Nanobody variants against the molybdenum cofactor carrier

The target is the molybdenum cofactor carrier: MSLLLRKIISGGQTGADMGALVSARELRIESGGVAPKGWLTEIGPQEALLRSFGLLECEEDGYPARTRRNVIDSDGTLVIGPYRSGGTRLTVETAAQFHKPLFLVPCPDPPNAAPDPVYVDRFRTWLDHHSIQVLNVAGSRESQTSGIEEFTHAFLVVALGSAHH

The starting nanobody, numbered sequentially along its chain, is: DVQLVESGGGLVQAGGSLRLSCAASGFTSSSSFSYWGRQAPGKGREWVSGIGSSGNSTAYASSVKGRFTISRDNAKNTLYLQMNNLKPEDTALYYCARYDRGERRGTYWGQGTQVTVSS

Computed backbone of the complex, before any changes:
Amino acid sequence: MSLLLRKIISGGQTGADMGALVSARELRIESGGVAPKGWLTEIGPQEALLRSFGLLECEEDGYPARTRRNVIDSDGTLVIGPYRSGGTRLTVETAAQFHKPLFLVPCPDPPNAAPDPVYVDRFRTWLDHHSIQVLNVAGSRESQTSGIEEFTHAFLVVALGSAHH
Amino acid sequence: DVQLVESGGGLVQAGGSLRLSCAASGFTSSSSFSYWGRQAPGKGREWVSGIGSSGNSTAYASSVKGRFTISRDNAKNTLYLQMNNLKPEDTALYYCARYDRGERRGTYWGQGTQVTVSS
Repeated sequence: MSLLLRKIISGGQTGADMGALVSARELRIESGGVAPKGWLTEIGPQEALLRSFGLLECEEDGYPARTRRNVIDSDGTLVIGPYRSGGTRLTVETAAQFHKPLFLVPCPDPPNAAPDPVYVDRFRTWLDHHSIQVLNVAGSRESQTSGIEEFTHAFLVVALGSAHH
Repeated sequence: DVQLVESGGGLVQAGGSLRLSCAASGFTSSSSFSYWGRQAPGKGREWVSGIGSSGNSTAYASSVKGRFTISRDNAKNTLYLQMNNLKPEDTALYYCARYDRGERRGTYWGQGTQVTVSS
């Protein structure tokens, strides 16, 4: 496990965002992030759940504002799966604009495979190389890529839960 | 209420084979990622193999690829690990794990079954 990583954040959406938050809880790493105004997700408002993970409500309306905020407030961003459209594209574009480190992990479609050990090793090296303390995690919502919550969770637990102490 | 119970471990000579089983109960869905891990004495936990919910997608750590085969029988809610050509370095406590997206979202673990490979 990286000794520097202290917090995992996301926007609180279904899918990759939720996989990251559950992973942080299980790894006993602080979770957080900024949720859209109104605590919006694709399954409706989720205030109680997202507060339980330490998320704050964005002051500005809509998903784009909180997406940018989470990138800017992190030391680097992990993106799971495709990134050429939607909020994930905005995540990648914002990271480039603000010169934030970015790590892209391919995801099978459907994402029902175990994490690739090569990408797990590269991700751990990336965390150390960029001295990541606050990690933002992004990717598709569950309706877009069914199973991506579980894949994101598995990737993070395998990468960060290894006990080579 | 949820439970994972491993079985099939034991003492075996190098080059031998064992088949591990992991029986699951109490889960709201049989369609989650499932995997095997192991922990050798005095060492950290090592991911060994994983399988997708349908059984059609598998992955292996490089140390076991070609020798171990993961499979599942969803009708019996059971996960398997066929271990062939066992080596002394395979000696470990083997455990299974499953993610559940139900109301108590998270990973559930078995207590493990011991595999000991003698030279």

Nothing here is measured; the structures and their effects on binding are all computed.

The first mutant is T107D, in the binder's CDR3, where Thr107 hydrogen-bonds to the target's Glu26 and His153. The predicted grip is greatly loosened. No reliable pose emerges, plausibly because the new carboxylate is repelled by Glu26.

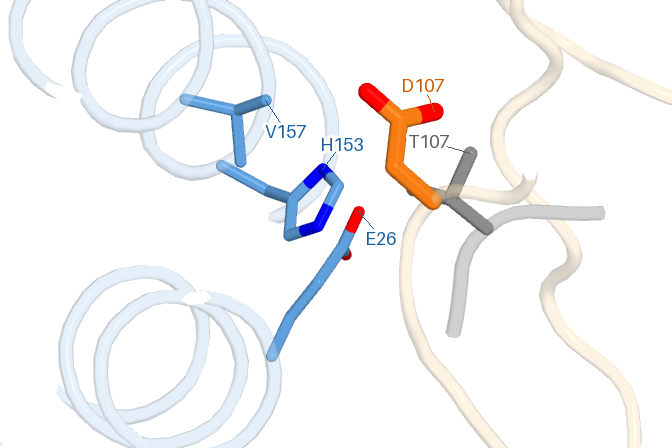
T107D beside target Glu26, His153 and Val157, with the old side chain gray, the new one orange and target residues blue. Dashes in these pictures mark polar contacts in a single prediction; the text counts only contacts that most of the models share.

S32D changes a CDR1 serine that just grazes target Glu150. The mutation is predicted to destabilize the complex. The binder cannot be placed with confidence, and again an acid beside an acid is the likely trouble.

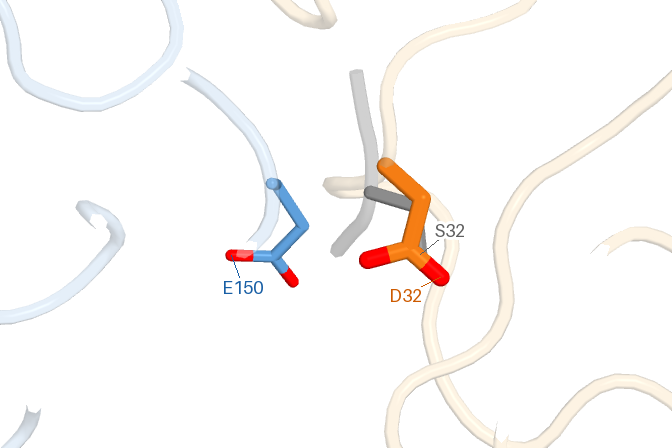
S32D with target Glu150.

S53G removes a CDR2 side chain that only brushes target Asn112. Predicted affinity is far higher, and this mutant becomes the running best. Gly53 makes a backbone-to-backbone hydrogen bond with Asn112, which also bonds to the backbone of binder Ser31. The binder's Phe33 gains target Pro115 and Val158, while its Ser57 leaves target Ala113. Glycine probably lets the loop settle closer.

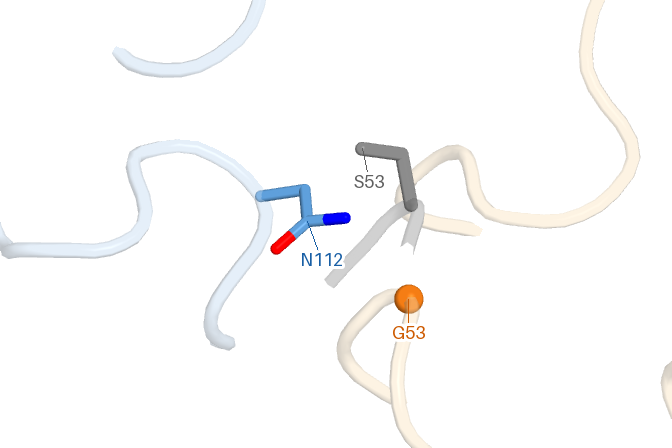
S53G with target Asn112.

Y99L replaces a CDR3 tyrosine that lies against target Val22, Glu149, Glu150 and His153 and hydrogen-bonds to Glu149. This mutant is expected to bind less tightly than the running best. Leucine retains only His153, apparently lacking the reach to span this helical surface.

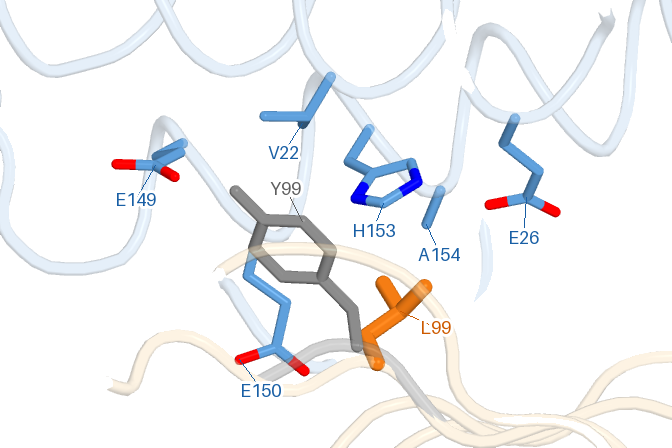
Y99L among target Val22, Glu149, Glu150 and His153.

T107V removes the hydroxyl from the threonine that bonds to target Glu26 and His153. The modelled grip stays about as it was, and the mutation is not kept. Valine still rests against both residues, and binder Tyr35 picks up His153, although the binder's Phe33, Arg101 and Arg105 each lose some packing. The hydroxyl seems dispensable, which suggests that aspartate suffers mainly from its charge.

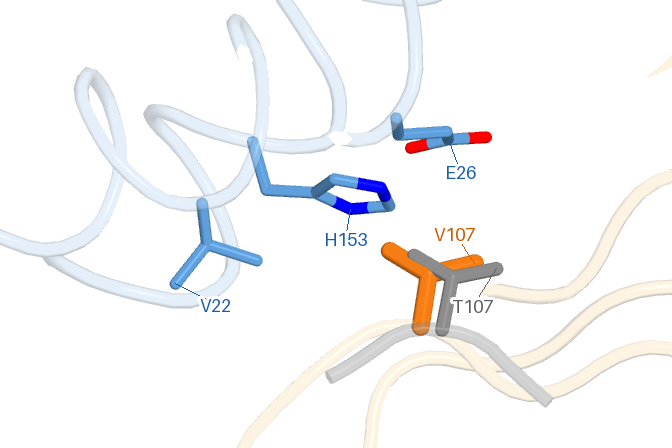
T107V with target Val22, Glu26 and His153.

S57Y, Y99W and T107S come together. Ser57, in CDR2, touches target Ala114 and bonds to its backbone, while Tyr99 and Thr107 hold the helices around target His153. The combination is predicted to destabilize the complex severely. There is no trustworthy pose to inspect; the larger rings may crowd the interface, but no single mutation can be blamed.

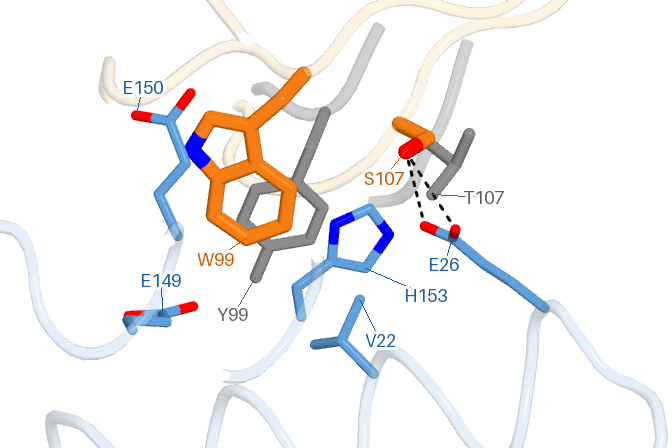
Y99W and T107S with target Val22, Glu26, Glu149, Glu150 and His153.

S57D puts an acid in place of that same serine beside target Ala114. Computed affinity is lower than for the running best. Aspartate preserves the packing and the bond to the Ala114 backbone, and even adds target Ala113, so the contacts do not explain the loss.

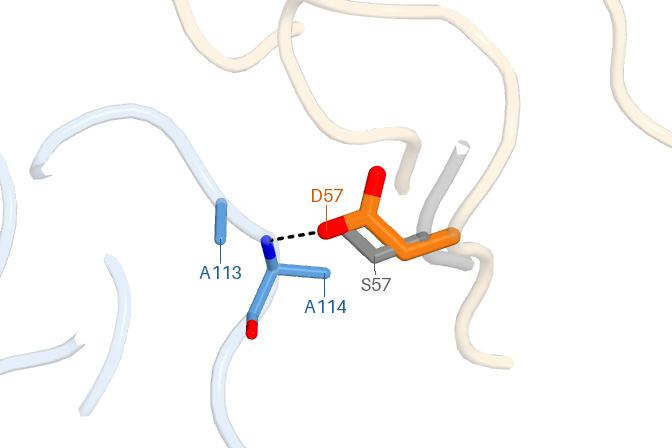
S57D with target Ala113 and Ala114.

The next mutant combines F33V, Y35L and R105F. In CDR1, Phe33 sits against target Ala114, Pro115, Ala154 and Val158, and Tyr35 touches target Val157 and bonds to Glu26. In CDR3, Arg105 lies along target Met18 and Val22 and forms a salt bridge with Glu149. The mutant is expected to bind far less tightly than the running best. It finds no dependable pose, perhaps through the combined loss of aromatic packing and a charge pair.

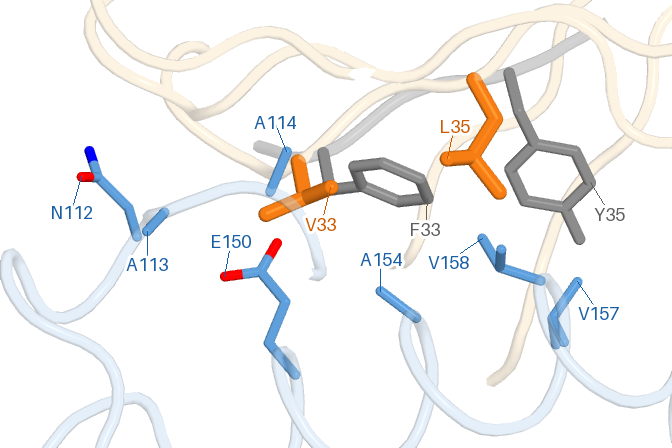
F33V and Y35L with target residues including Ala114, Ala154, Val157 and Val158.

Y99F removes only the hydroxyl through which Tyr99 bonds to target Glu149. The predicted grip is loosened. The ring still meets target Val22 and His153 but loses Glu149 and Glu150, and a new bond from the binder's Phe33 backbone to Glu150 does not compensate. Together with leucine, this argues that tyrosine's polar tip matters.

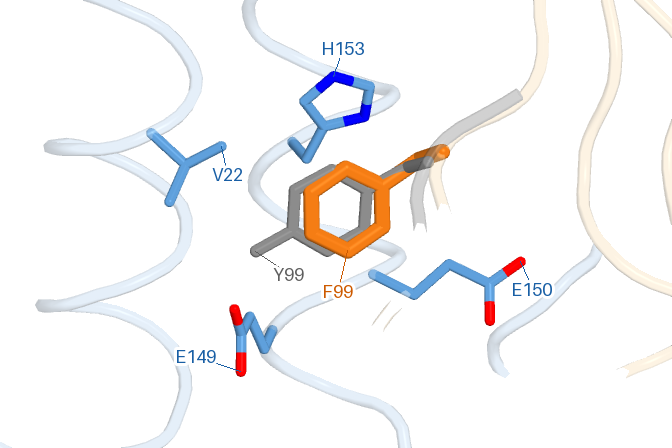
Y99F with target Val22, Glu149, Glu150 and His153.

Y99K, R105Y and T107V alter CDR3 where Tyr99 and Arg105 converge on target Val22 and Glu149, and Thr107 meets Glu26 and His153. The modelled complex is strongly destabilized. Lys99 takes over the salt bridge to Glu149, Tyr105 touches target Met18 and Glu149, and Val107 keeps Glu26. None reaches Val22 or His153, however, and binder Arg101 loses packing too. Relocating the charge seems a poor substitute for covering this surface.

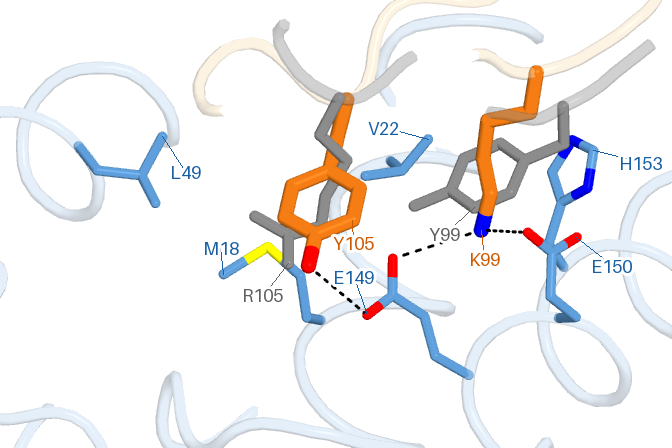
Y99K and R105Y with target Met18, Val22, Glu149 and His153.

S34I changes a CDR1 serine with no lasting target contact. Predicted affinity is higher, so it joins S53G in the running best. Isoleucine makes no steady contact either. The backbone of binder Thr107 gains a bond to target Glu26, while the binder's Ser31, Phe33 and Tyr35 lose their links to target Asn112, Val158 and Glu26, respectively. The benefit may be indirect, since these contacts do not account for it.

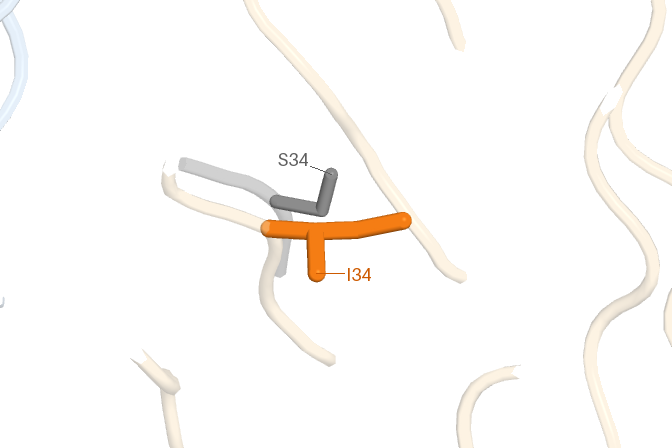
S34I, with no target residue near enough to draw.

R104N replaces a CDR3 arginine that does not consistently engage the target. This mutant is expected to bind about as tightly as the running best, and is not carried forward. Asparagine is equally uninvolved, though the binder's framework Trp47 gains target Val157. This particular charge appears to contribute little.

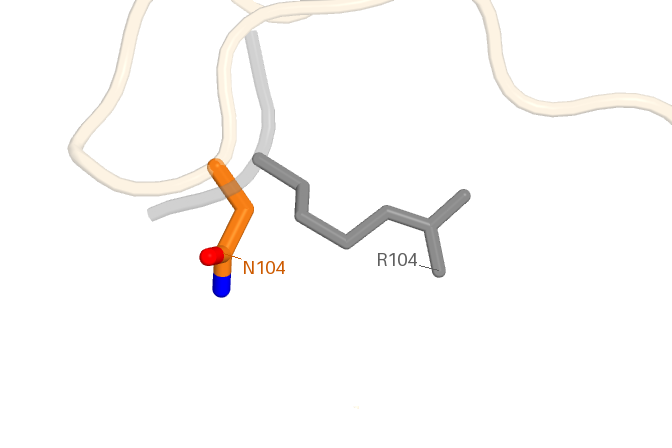
R104N, with no target residue within drawing range.

G52N, T58S and R101F span CDR2 and CDR3. Gly52 skims the target loop from Asn112 to Ala114, Thr58 skims target Ala114 and Pro117, and Arg101 lies against target Glu142 and forms a salt bridge with Glu149. The computed grip is greatly loosened, and no convincing pose remains. Phenylalanine cannot pair with the acids, and asparagine may crowd the loop, but their effects cannot be separated.

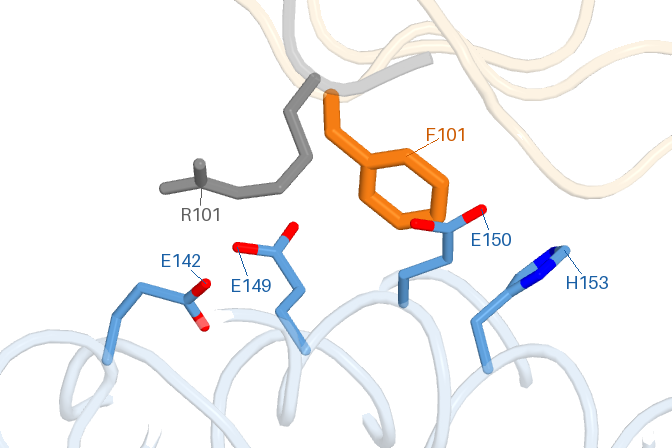
R101F with target Glu142, Glu149, Glu150 and His153.

Y35L, now on its own, replaces the ring resting on target Val157. It is predicted to destabilize the complex greatly. Leucine holds no steady contact, probably because it is too short. This mutation could therefore have contributed to the earlier loss with F33V and R105F.

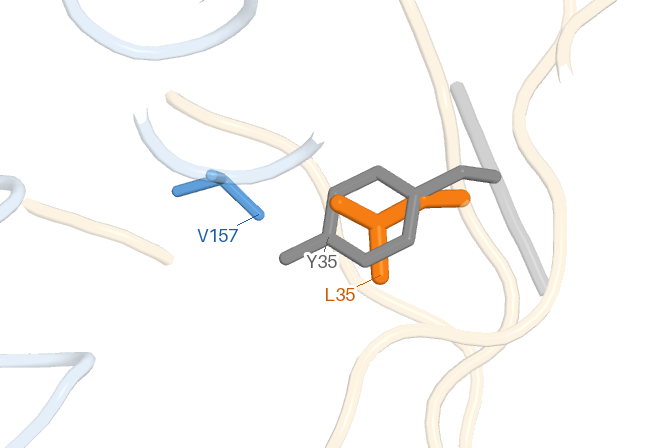
Y35L with target Val157.

S29F and S32H in CDR1 come with D100N in CDR3. Of the old residues, only Ser32 steadily engages the target, by now through a hydrogen bond to Glu150. Predicted affinity is higher, and all three are kept. His32 only grazes target Asn112 and Glu150, and Phe29 and Asn100 make no lasting contact. The binder's Ser31 regains its bond to Asn112, while its Trp47 and Ser57 gain packing against target Val157 and Ala114, respectively. Better-seated loops or less negative charge might help, but no mutation can be credited individually.

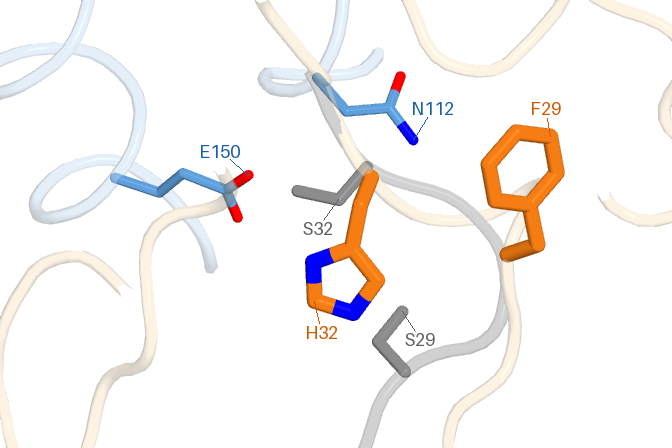
S32H and S29F with target Asn112 and Glu150.

The best design overall carries S29F, S32H, S34I, S53G and D100N, and is predicted to bind far better than the start, with a confidently modelled interface: DVQLVESGGGLVQAGGSLRLSCAASGFTFSSHFIYWGRQAPGKGREWVSGIGGSGNSTAYASSVKGRFTISRDNAKNTLYLQMNNLKPEDTALYYCARYNRGERRGTYWGQGTQVTVSS

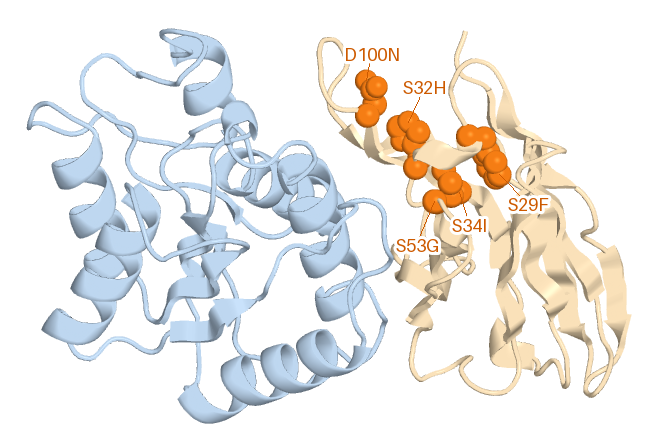
The final complex, with the target pale blue, the binder pale orange and side chains that differ from the start as orange spheres.

The predictions favor a binder that meets both the acids and the nonpolar patches of the target's helices. In CDR3, that means tyrosine at 99, with its ring on target Val22 and His153 and its hydroxyl on Glu149. Arginines at 101 and 105 pair with target Glu142 and Glu149, though they are replaced only in combinations. Position 107 suits a small neutral residue, threonine or valine. The binder's aromatic Phe33, Tyr35 and Trp47 cover target Pro115, Ala154, Val157 and Val158, with the clearest evidence for Tyr35. Against the target loop from Asn112 to Ala114, the predictions prefer small residues, glycine at 53 and serine at 57. They disfavor aspartate at binder positions 32, 57 and 107, and trimming the tyrosines at 35 and 99.